Student: The target is a DUF281 domain-containing protein from Caenorhabditis japonica: MHSLIEFFILTCLLASTEQCLKTLPPEEIYITSTTIMFETTTVNLCNDCDIEEIIQDQGGNKVVPNDIRNELEDGCIKTYVQCYNEDLYGCLFVKLYAESGENTEQIGNFVTTSADGVLNCDKDGTYFSGNVKNIRTIYCIFNGCKHNR

The starting minibinder is: SMKIEVGGKVFEVDVEYAEELGMNYTFLAVRPAGEPDDDENFDPVLVVEIGPDTITLYSDAFNRLSKEEQIELAKEAIKRLQ

The two are predicted to dock like this:
Amino acid sequence: MHSLIEFFILTCLLASTEQCLKTLPPEEIYITSTTIMFETTTVNLCNDCDIEEIIQDQGGNKVVPNDIRNELEDGCIKTYVQCYNEDLYGCLFVKLYAESGENTEQIGNFVTTSADGVLNCDKDGTYFSGNVKNIRTIYCIFNGCKHNR
Amino acid sequence: SMKIEVGGKVFEVDVEYAEELGMNYTFLAVRPAGEPDDDENFDPVLVVEIGPDTITLYSDAFNRLSKEEQIELAKEAIKRLQ
């Protein structure tokens, strides 16, 4: 009872559609109908982004964002991040950067003391921000700052 | 450093240089003139970032300058730099 019924119920509930129950004609689905099921069904992974996967410590002057908040918007993850350090002052700039493939771009908004960004989770389960897609890494740069001792 | 007056207020502007993403920028850090009375006076109220093809203005988090003041300060500071 556990293995088949639990798996079937869980799959249908997670899909949040009745199509998995309605699209299973018993005899033809499994070989001759595979092209219909396999090719026309796409999974929306916009709820599968994990901010921890892109904030890993990069070393050097690349700082992990220090304030992170997740929300759901229309069932998709939306993550707010901030670059702020109360021990630093007088900074020339504070900026949030995103790496996408081999490119690095500044994202979000910034003022002289902090930067913030909004990351949206795409259908393929990757973060994007504005036109910056498939974000693999984000980090803060604090430049020209003085440090409290 | 240079001193600039806008709207009856006097500001000190420091010229600083920094690299960002492999490119060199000139920064004009604008602070209120006078003796600092707390840590807020160490933070610029406006920074003008001068790149090869762009000039960008960004303000402090407290909105101590109106947009008009920021633009006027930036124009005057850039003129004096040249």

Tutor: All structures and binding outcomes here are computed predictions, not measurements.

Student: The first step is D60T, in a binder loop where the aspartate only grazes target V111 and T112. How does it fare?

Tutor: It ranks far worse than the start, with no reliable predicted complex. Such faint contacts don't explain the loss, though aspartate may help shape the loop.

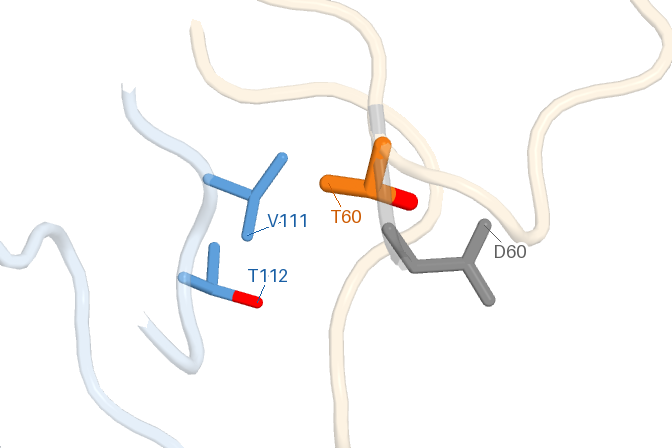
D60T beside target V111 and T112, with the old side chain gray, the new one orange and target residues blue. These views use one predicted model apiece and draw its polar contacts as dashes; the text goes by what most predictions agree on, which may be fewer bonds.

Student: What about F42L? That loop phenylalanine rests against target Y89.

Tutor: This ranks better and becomes the working design. Leucine still meets Y89, and binder E20 gains contact with target F93. The smaller hydrophobic side chain may let the surfaces settle together more easily.

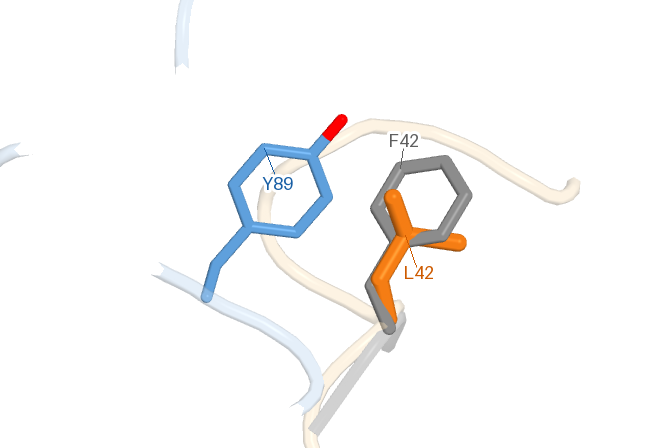
F42L with target Y89.

Student: On the binder's second strand, E16 lies against target L92. What does E16M do?

Tutor: It ranks far worse, and the binder has no dependable placement. Methionine might seem a natural partner for leucine, but glutamate's charge may matter more here.

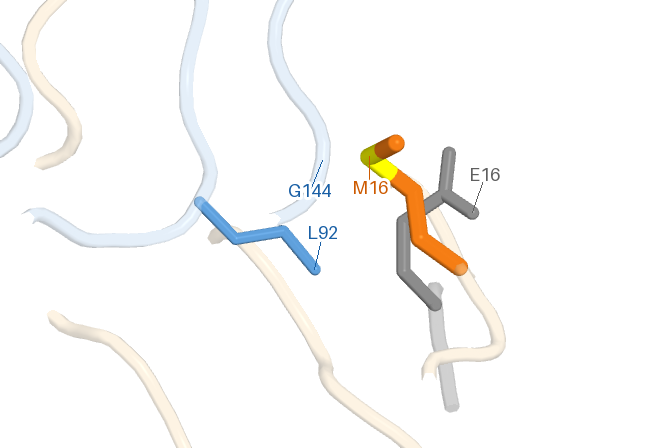
E16M with target L92 and G144.

Student: E49, on the fourth strand, forms a salt bridge with target K95. And with E49Q?

Tutor: The design ranks far better, so Q49 joins L42 in the working design. Glutamine hydrogen-bonds to K95 instead. Binder E20 already pairs with that lysine, so a neutral amide may keep a polar contact while avoiding two negative charges crowded together.

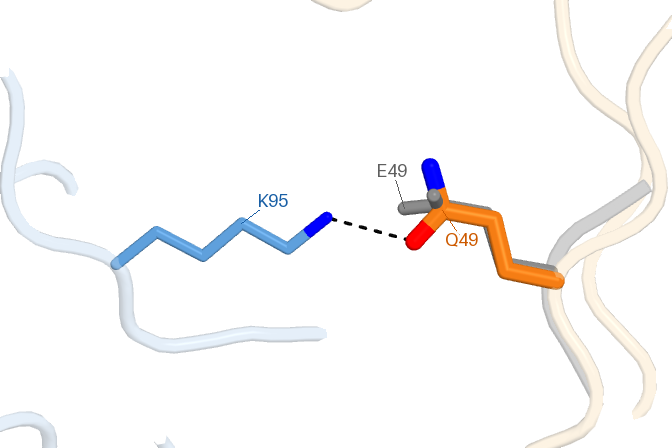
E49Q with target K95.

Student: Y58, on the fifth strand, touches target F93, F110 and T112 and hydrogen-bonds to the backbone of target L92. How does Y58I compare?

Tutor: It ranks far worse. Isoleucine keeps those three neighbors and adds target V111, but cannot make the hydrogen bond. Binder P44 and S59 also lose their backbone bonds to T112. Although new contacts appear elsewhere, including binder R31 with the target's G90 backbone, they apparently cannot make up for that displaced anchoring.

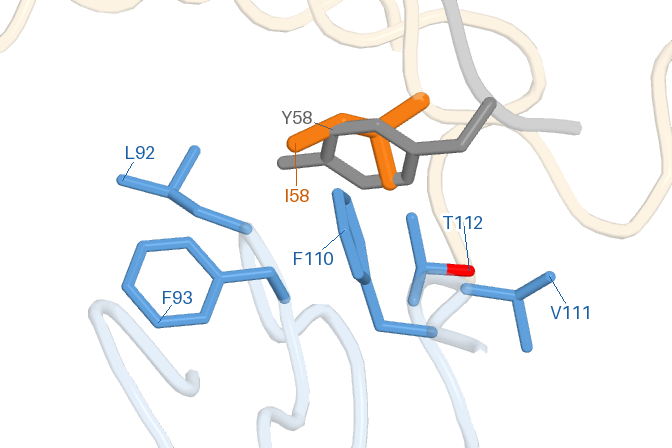
Y58I among target L92, F93, F110, V111 and T112.

Student: V47, on the fourth strand, just brushes target L92 and T112. What comes of V47I?

Tutor: A far worse ranking, without a trustworthy complex. Isoleucine adds only one carbon, so space may be tight here, though the contacts don't establish that.

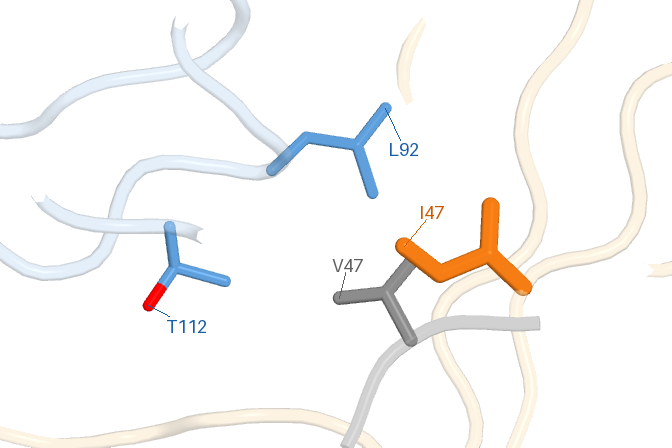
V47I with target L92 and T112.

Student: Back to Y58, with its ring against target F93, F110 and T112 and its bond to the L92 backbone. What about Y58A?

Tutor: That ranks far worse too, and the binder's position becomes uncertain. Alanine offers neither ring nor hydroxyl. Together with isoleucine, it suggests the site needs tyrosine's shape, its hydrogen bond, or both.

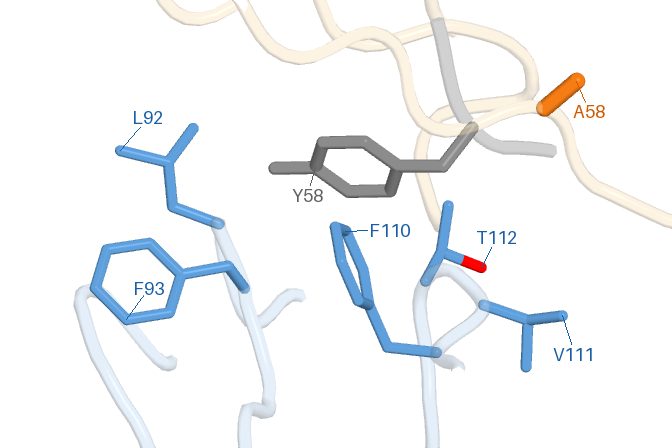
Y58A overlaid on the earlier pose, among target L92, F93, F110, V111 and T112.

Student: On the same strand, T56 makes slight contact with target F110. Where does T56E land?

Tutor: It ranks worse. Glutamate only skims target K95, forming no salt bridge, and binder Y58 loses contact with target T112. The longer, charged side chain may unsettle the tyrosine without gaining a partner.

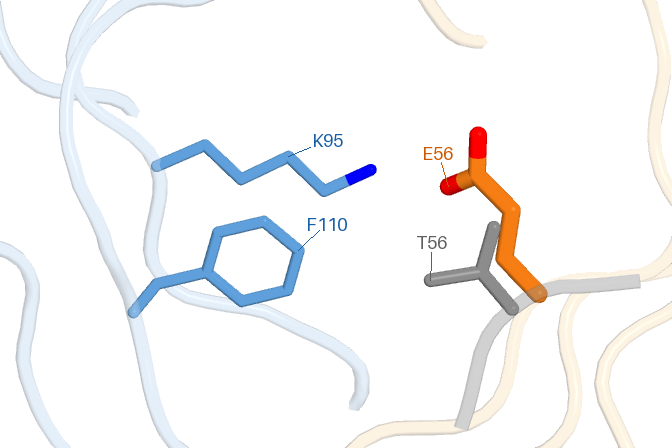
T56E with target K95 and F110.

Student: Loop residue D43 touches target Y89 and T113 and hydrogen-bonds to the target's G90 backbone. What happens with D43N?

Tutor: The ranking is far worse, although asparagine keeps all those contacts. Binder R31 moves away from target K146, which should if anything ease repulsion. The contacts leave this unexplained; perhaps the negative charge steadies the loop.

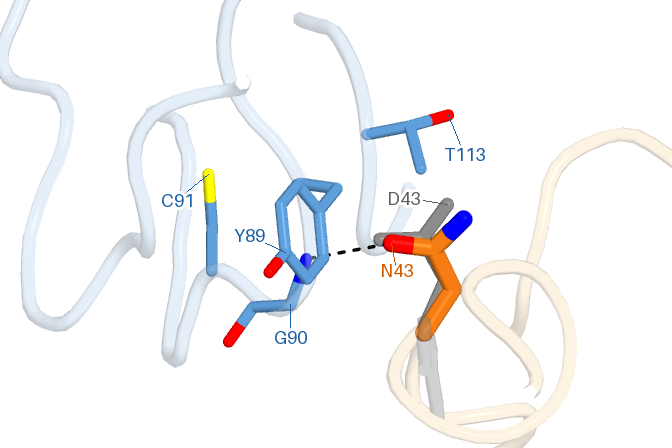
D43N with target Y89, G90, C91 and T113.

Student: Its neighbor P44 hydrogen-bonds through its backbone to target T112. And P44T?

Tutor: It ranks worse. That bond survives, but binder D43 loses both its contact with target Y89 and its bond to target G90. Proline's rigidity probably holds D43 in position.

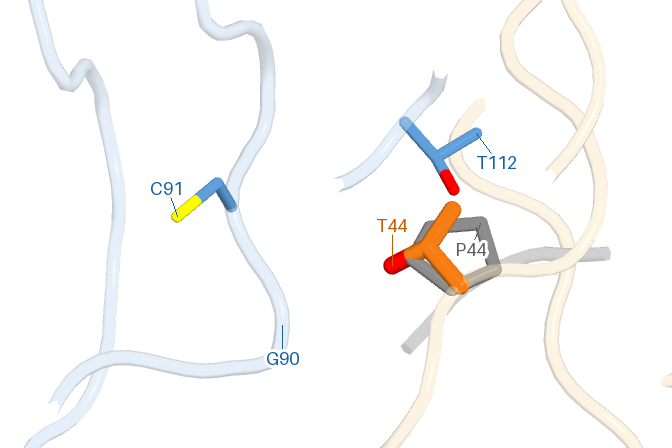
P44T with target G90, C91 and T112.

Student: S59, on the fifth strand, pairs backbone to backbone with target T112. How does S59N do?

Tutor: Worse than the working design is where it ranks. The pairing remains, but binder Y58 trades its bond to the target's L92 backbone for a bond and contact with target K95. Binder T56 also settles against target F110, and binder R31 leaves target K146. The larger side chain may nudge the tyrosine out of its preferred seat.

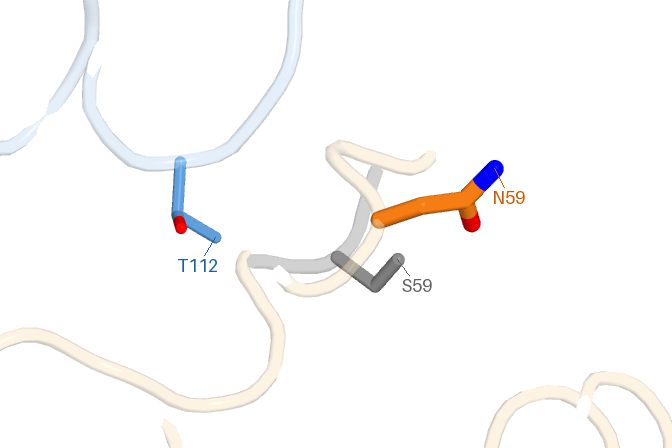
S59N with target T112.

Student: R31, on the third strand, sits near target K146, positive beside positive. What does R31T bring?

Tutor: It ranks far worse, and no convincing complex emerges. Removing a like charge sounds helpful, so that contact cannot account for the result. Arginine may support the binder's own structure, perhaps its acidic loop.

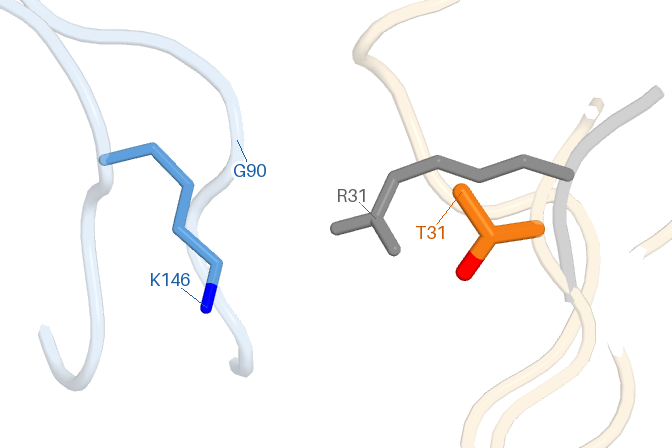
R31T overlaid on the earlier pose, with target G90 and K146.

Student: L42 rests against target Y89. What if L42F restores the original residue while Q49 stays?

Tutor: The design ranks far worse, with no reliable arrangement of the two chains. This again suggests leucine fits better, and the predicted benefit of Q49 seems to depend on it.

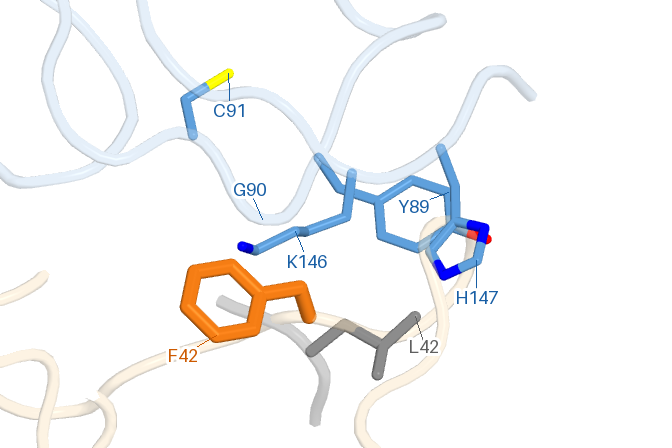
L42F overlaid on the earlier pose, with target Y89, G90, C91, K146 and H147.

Student: L21, in a loop, nestles against target Y97 and T104. How about L21F?

Tutor: This replacement ranks far worse and leaves the docking uncertain. Phenylalanine is also hydrophobic, but its rigid ring may be the wrong shape for the spot.

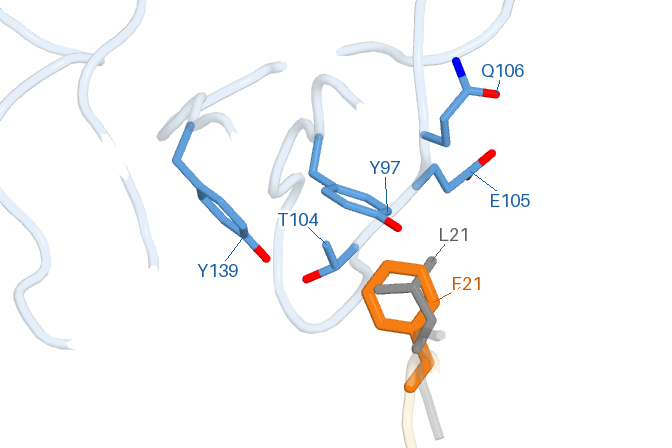
L21F near target Y97, T104, E105, Q106 and Y139.

Student: E20, on the second strand, touches target F93, K95 and Y97, with a salt bridge to K95 and a hydrogen bond to Y97. What follows from E20L?

Tutor: It ranks far worse, with no credible placement. Leucine could offer nonpolar contact but neither polar bond, which is probably the cost.

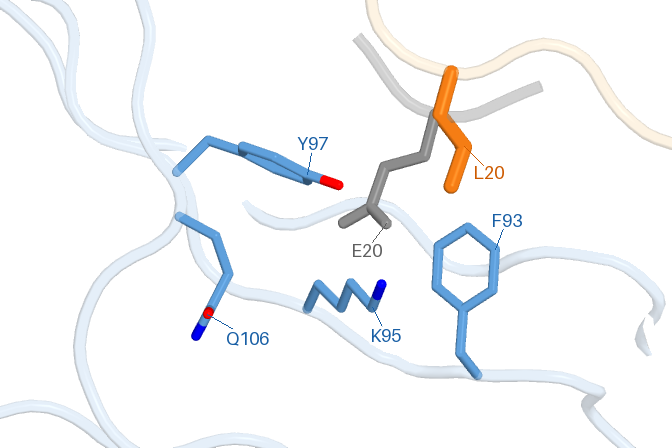
E20L with target F93, K95, Y97 and Q106.

Student: F27, on the third strand, lies against target L92 and F93. And F27T?

Tutor: Far worse in the ranking, and the complex is no longer well defined. Small, polar threonine probably cannot cover that hydrophobic patch as the ring does.

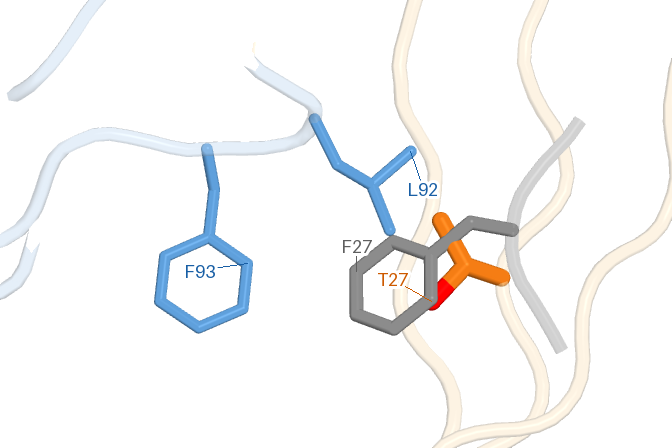
F27T overlaid on the earlier pose, with target L92 and F93.

Student: Returning to L21, against target Y97 and T104, what does L21K do?

Tutor: It ranks far worse, again without a dependable complex. Lysine puts a flexible, charged chain where leucine probably supplies a snug nonpolar fit.

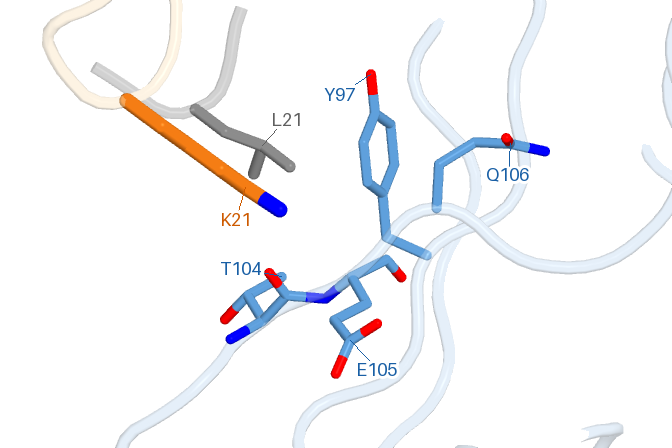
L21K overlaid on the earlier pose, near target Y97, T104, E105 and Q106.

Student: And L21T, at that same contact with target Y97 and T104?

Tutor: It also ranks far worse, with the binder's placement unresolved. Threonine is shorter and more polar. Since aromatic, charged and small replacements all lose, leucine's size, shape and hydrophobicity seem to count together.

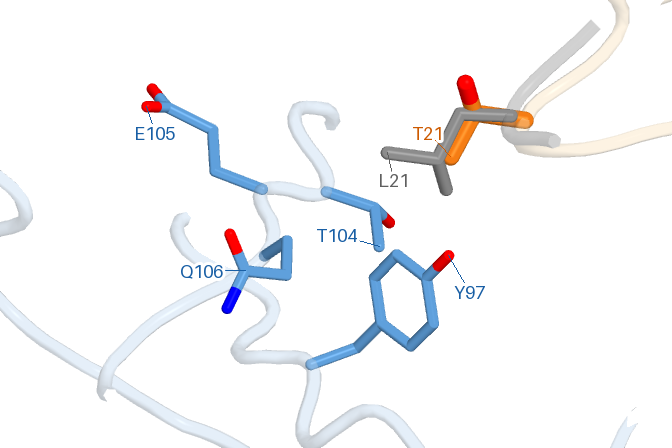
L21T near target Y97, T104, E105 and Q106.

Student: Which design is best overall?

Tutor: The one carrying F42L and E49Q, which ranks far better than the start and has a confidently predicted interface: SMKIEVGGKVFEVDVEYAEELGMNYTFLAVRPAGEPDDDENLDPVLVVQIGPDTITLYSDAFNRLSKEEQIELAKEAIKRLQ

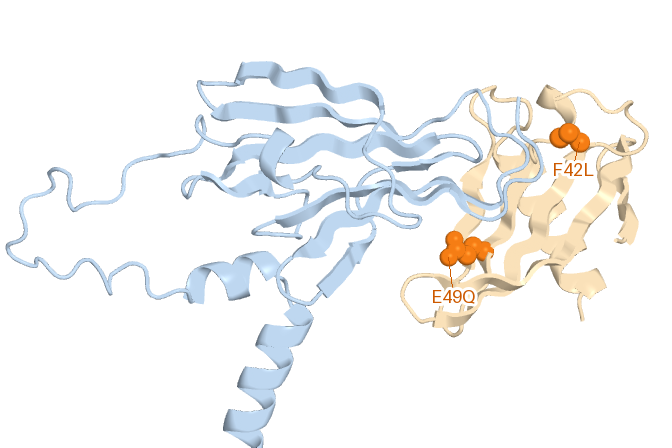
The final complex, with the target pale blue, the binder pale orange and the side chains that differ from the start as orange spheres.

Student: So what does this target want from a binder?

Tutor: The predictions favor aromatic cover for target L92, F93 and F110, supplied by binder F27 and Y58, with the tyrosine also bonding to the L92 backbone. Target K95 is best met by one charged and one neutral partner, binder E20 and Q49. Leucines suit binder position 21, against target Y97 and T104, and position 42, against target Y89.

Binder P44 and S59 hold target T112 through backbone bonds, while D43 bonds to the target's G90 backbone. Binder E16 touches target L92 and, in the final design, forms a salt bridge with target K146.

The predictions disfavor hydrophobic replacements for binder E16 and E20, extra bulk at 21, 42, 47, 56 and 59, and loss of the rings at 27, 44 and 58. They also favor keeping binder R31, D43 and D60, whose value is greater than their contacts alone explain.